Q: The target is a cupin domain-containing protein from Erysipelothrix. How does a helical minibinder grip a site made mostly of loops, where nonpolar patches lie among lysines and exposed backbone?

The target sequence: MELKDYGKEPSIFQIADLARQNDRYRTTLWTGEHVQVTLMSIPSGGGDVGLEIHDNEDQILFIVEGTGYVEMGYEKDNLTIQQEAHEGAMVIVPVNTWHNIKNAGDTTMKLFSIYSPVKHPFNTQQETK

The starting binder: DILEEYVAEYARRGDPASKRMAEAMERLLNGASMSAIYEITREMSEENQRIFQEFWQEYERQQ

A: It has to cover the nonpolar patches while giving nearby polar groups partners to replace water. Here the binder's third and fourth helices face the target, chiefly its loop from V118 to Q126. All the structures and outcomes that follow are computed, and none is measured.

Q: How does the binder fare with M34F, W56Y and E60Q together?

A: That mutant ranks far lower, with no reliable placement on the target. In the parent sequence, M34 and W56 both lie against target H120 and P121, and E60 forms a salt bridge with target K119. Reshaping the nonpolar pair or removing the charge could each be responsible.

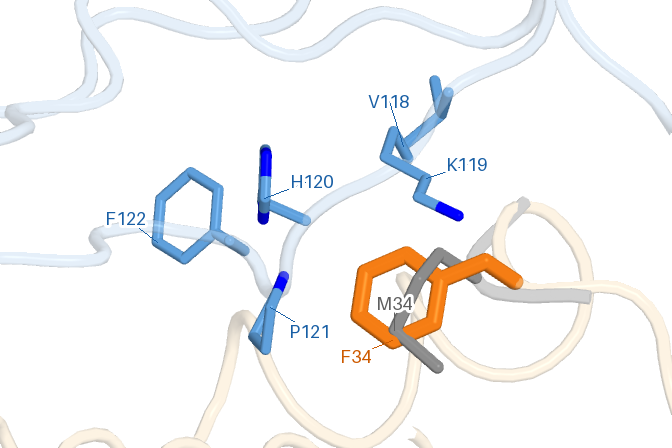
M34F beside target V118 to F122, with the old side chain gray, the new one orange and target residues blue. Here and below, any dashes link polar atoms that lie close in one sampled model; a bond that most other predictions lack is treated as absent in the text.

Q: What about D1S, Y6E and T41Q?

A: This one ranks higher and becomes the parent sequence. Binder positions 1 and 6 make no lasting target contact, before or after. T41 only grazes target F122, whereas the longer Q41 rests against P121 and F122 and hydrogen bonds to the F122 backbone. That plausibly helps, though no mutant isolates it.

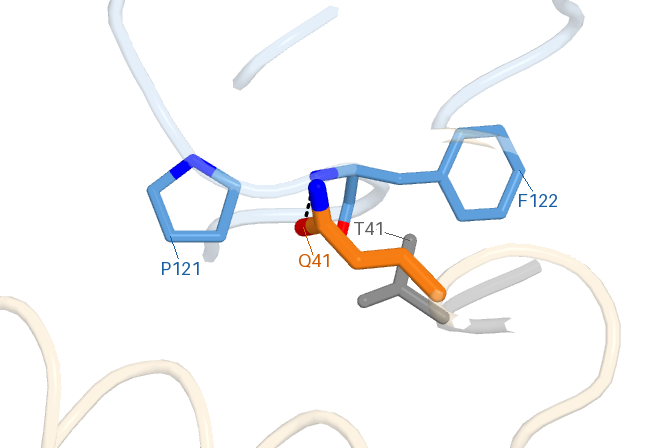
T41Q with target P121 and F122.

Q: Where do R42E, F52Q and Q57D leave the design?

A: Far lower in rank, and without a dependable pose. In the parent sequence R42 leans on target F122, F52 covers P121, and Q57 just brushes Q126. The mutations reverse a charge, add another and replace an aromatic ring with an amide, so their effects cannot be separated.

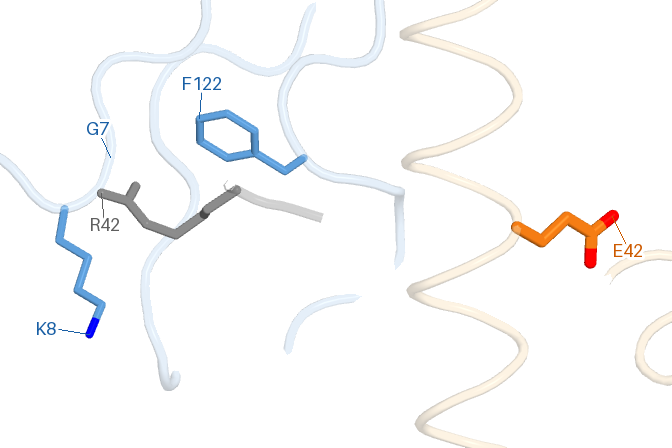
R42E laid onto the parent's pose, near target G7, K8 and F122.

Q: And Q41W with F52R and Q53E?

A: The mutant ranks far lower, its binding mode uncertain. Q41 and F52 both meet target P121 in the parent, while Q53 lies along T124 and bonds to the Q125 backbone. A bulky ring and new charges may suit this loop poorly.

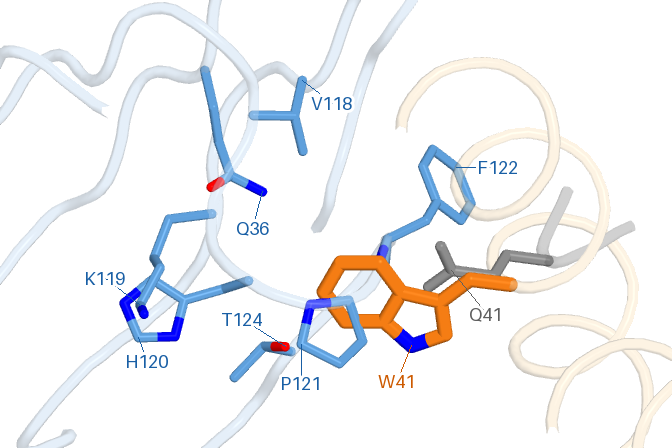
Q41W laid onto the parent's pose, with target residues including P121, F122 and T124.

Q: What does Y38A do?

A: It ranks far higher and is carried forward. Y38 sits against target K8, T31 and F122 and bonds to the T31 backbone, while alanine only skims T31 and F122. Its neighbors respond: binder S35 settles against target E33 and V118, and R42 takes up a bond to the T31 backbone. Binder M34 loses target H120, and R50 loses N123 and Q125 in this prediction. The tyrosine may have been keeping the helix from seating well, despite its own contacts.

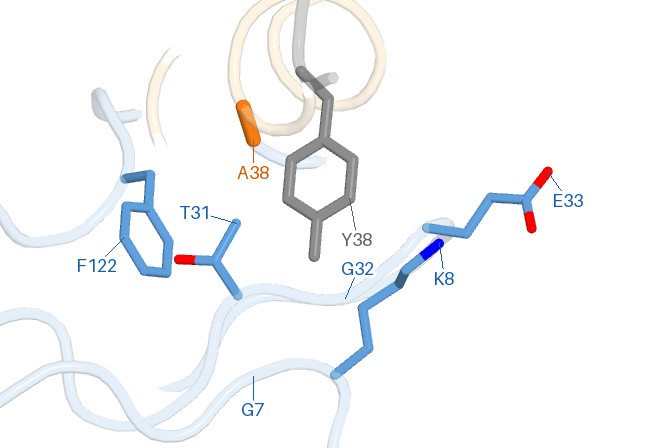
Y38A among target K8, T31, E33 and F122.

Q: How does V7T compare?

A: It ranks higher, so T7 joins the parent sequence. This position in the binder's first helix has no consistent target contact with either side chain, so the contacts do not explain the gain.

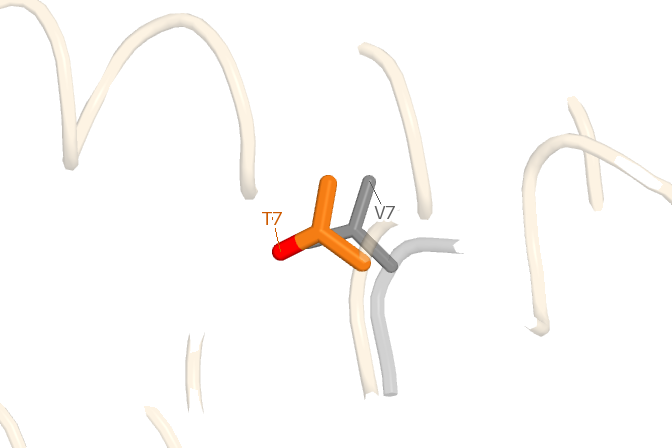
V7T, with no target residue close enough to draw.

Q: What follows from Q41I, Q49F and R50S?

A: A far lower rank, with no convincing pose. In the current parent, Q41 bonds to the target's F122 backbone, Q49 to N123, and R50, again in contact, to the N123 backbone. Isoleucine and phenylalanine side chains cannot hydrogen bond, and serine is short, so the loop probably loses polar partners.

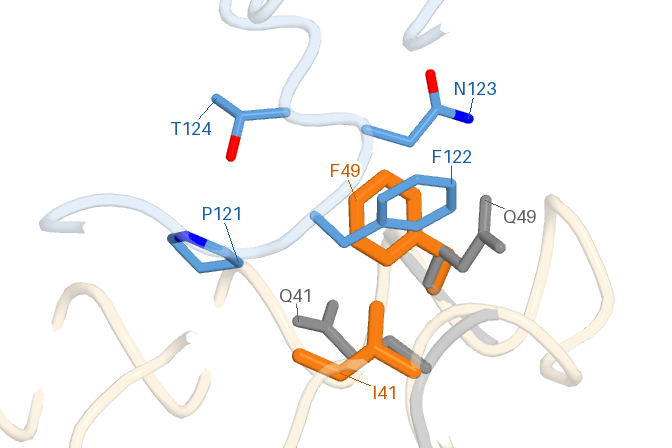
Q49F and Q41I laid onto the parent's pose, beside target P121 to T124.

Q: Suppose the mutation is W56V alone?

A: The design then ranks far lower. Tryptophan spans target K119, H120 and P121, but valine reaches only P121. Binder F52 also loses P121, and the E60 salt bridge to K119 disappears. The broad ring seems to support its neighbors' contacts as well as its own.

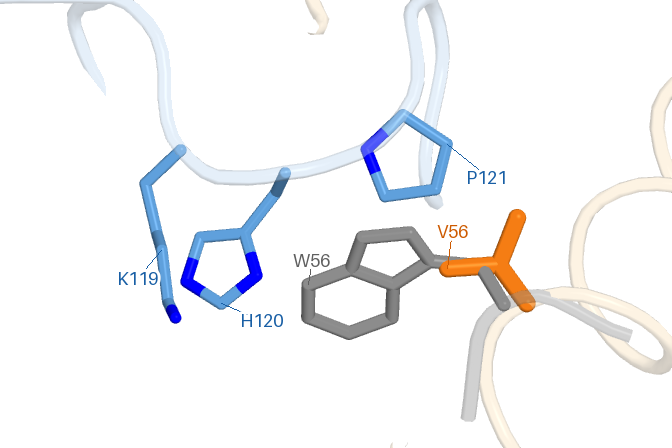
W56V with target K119, H120 and P121.

Q: What is the result for Q49M?

A: It ranks lower. Q49 touches target F122 and hydrogen bonds to N123. Methionine touches both but loses the bond, suggesting that the amide contributes something a side chain of similar size cannot.

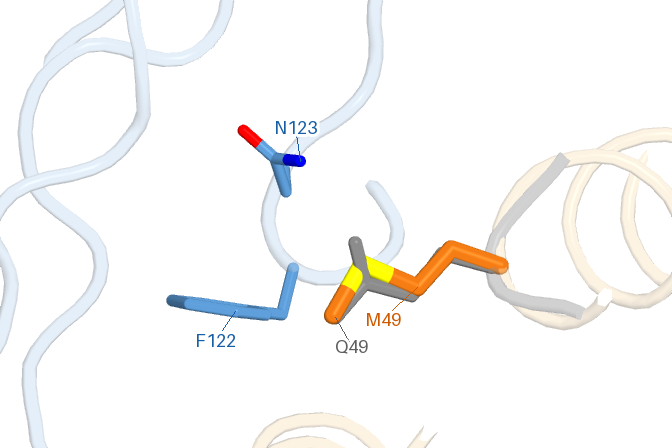
Q49M beside target F122 and N123.

Q: And E46M?

A: Far lower than the parent sequence. E46 has no persistent target contact, and methionine makes only glancing contact with target N123 and Q125. Those changes do not account for so large a drop.

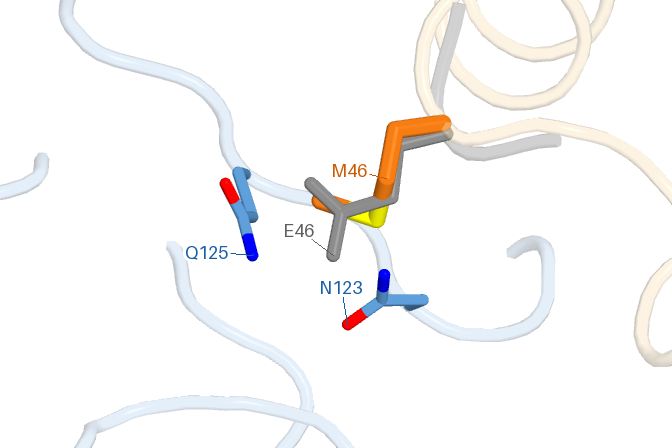
E46M near target N123 and Q125.

Q: How does Q41R turn out?

A: This mutant ranks far lower and cannot be placed with confidence. Arginine can donate hydrogen bonds too, but it is longer and charged. It may not fit where glutamine nestles against target P121 and F122 and bonds to the backbone.

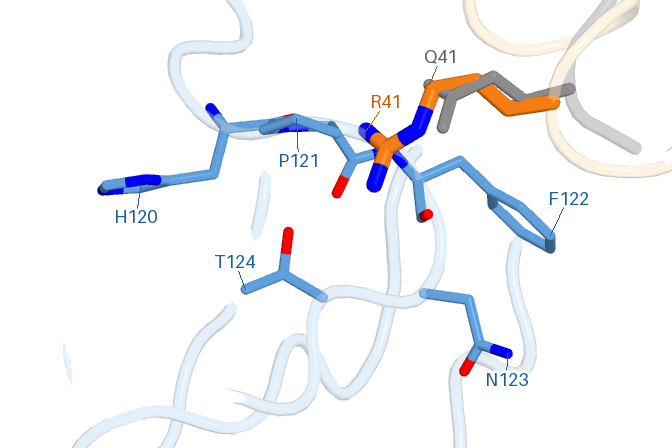
Q41R laid onto the parent's pose, alongside target H120 to T124.

Q: What happens with M34Q, F52W and E60W?

A: The rank falls far lower, and no clear pose emerges. In the parent, M34 contacts target V118, K119 and P121, F52 covers P121, and E60 pairs with K119. Added polarity, added bulk and a lost charge are all possible causes.

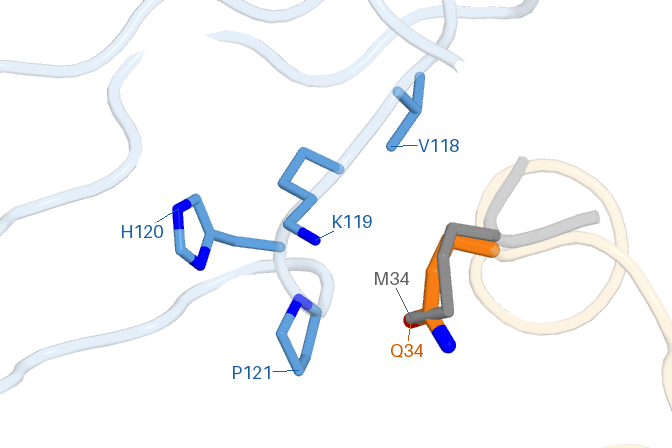
M34Q with target V118 to P121.

Q: What about E39A?

A: It ranks lower. E39 forms a salt bridge with target K8, while alanine makes no lasting contact. The charge pair therefore appears useful.

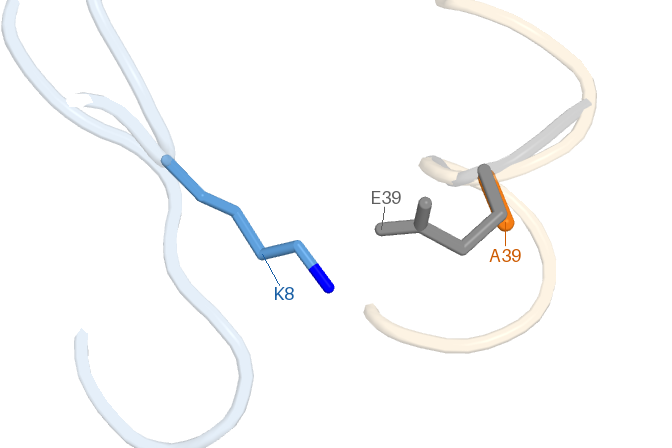
E39A and target K8.

Q: Where does R42I rank?

A: Far lower, with its position on the target unresolved. R42 bonds to the backbone of target G7 and T31 and lies against K8 and F122. Short, branched isoleucine offers neither that reach nor hydrogen bond donors, which likely explains the loss.

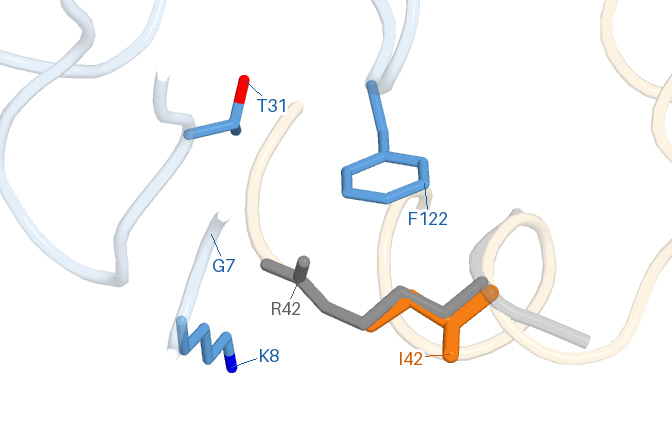
R42I laid onto the parent's pose, among target G7, K8, T31 and F122.

Q: What comes of A38L?

A: The mutant ranks far lower. Leucine contacts target V118, P121 and F122 where alanine makes only light contact, and binder M34 and Q57 gain target H120 and Q126. However, binder S35 loses its bond to target E33 and its contact with E33 and V118, and R42 comes close to the like charge of target K8. As with tyrosine, bulk here seems to unseat the neighbors.

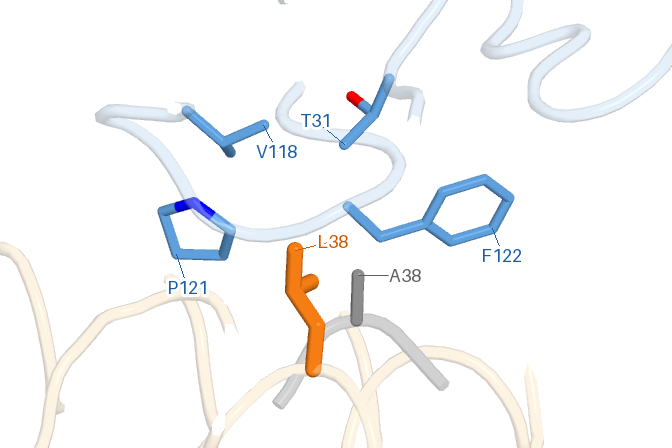
A38L with target T31, V118, P121 and F122.

Q: And E6Y, A38Y and Q41T?

A: They rank far lower, with no trustworthy pose. These restore starting residues, returning bulk beside target T31 and removing the glutamine that bonds to the F122 backbone, while position 6 has no regular contact in the parent. This agrees with the earlier mutants without singling out a cause.

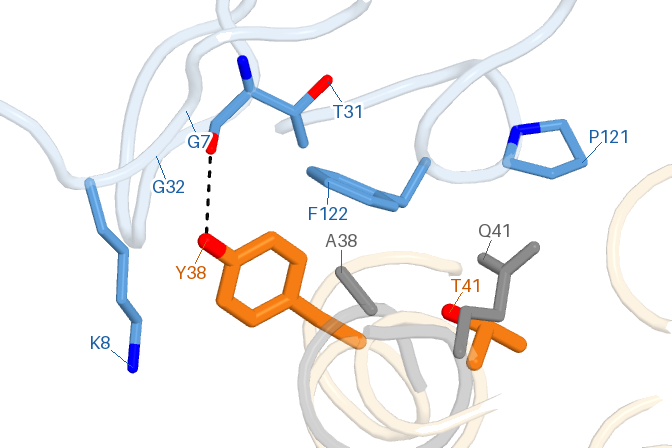
A38Y and Q41T laid onto the parent's pose, near target K8, T31, P121 and F122.

Q: Which design is best overall?

A: The one carrying D1S, Y6E, V7T, Y38A and T41Q. It ranks far higher than the start, and its interface is predicted with confidence.

Its sequence: SILEEETAEYARRGDPASKRMAEAMERLLNGASMSAIAEIQREMSEENQRIFQEFWQEYERQQ

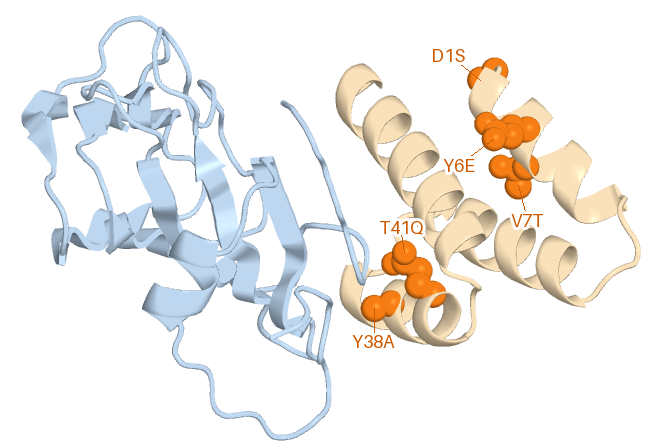
The final complex, with the target pale blue, the binder pale orange and side chains that differ from the start as orange spheres.

Q: So what does this target want from a binder?

A: The predictions favor a small side chain at binder position 38, apparently letting S35 and R42 settle against the target. They favor side chains that hydrogen bond to it: arginine at 42 for the G7 and T31 backbone, glutamine at 49 for N123, and compact, neutral glutamine at 41 for the F122 backbone. Tryptophan at 56 covers target K119 to P121, and glutamate at 39 pairs with K8. Binder M34, R50, F52, Q53 and E60 complete the modelled interface, though they change only in combination, leaving their individual worth uncertain.

The predictions argue against bulk at 38, arginine at 41, a small residue at 56, methionine at 46, and nonpolar replacements at 39, 42 or 49. Extra contact is a poor trade here when it costs neighboring hydrogen bonds.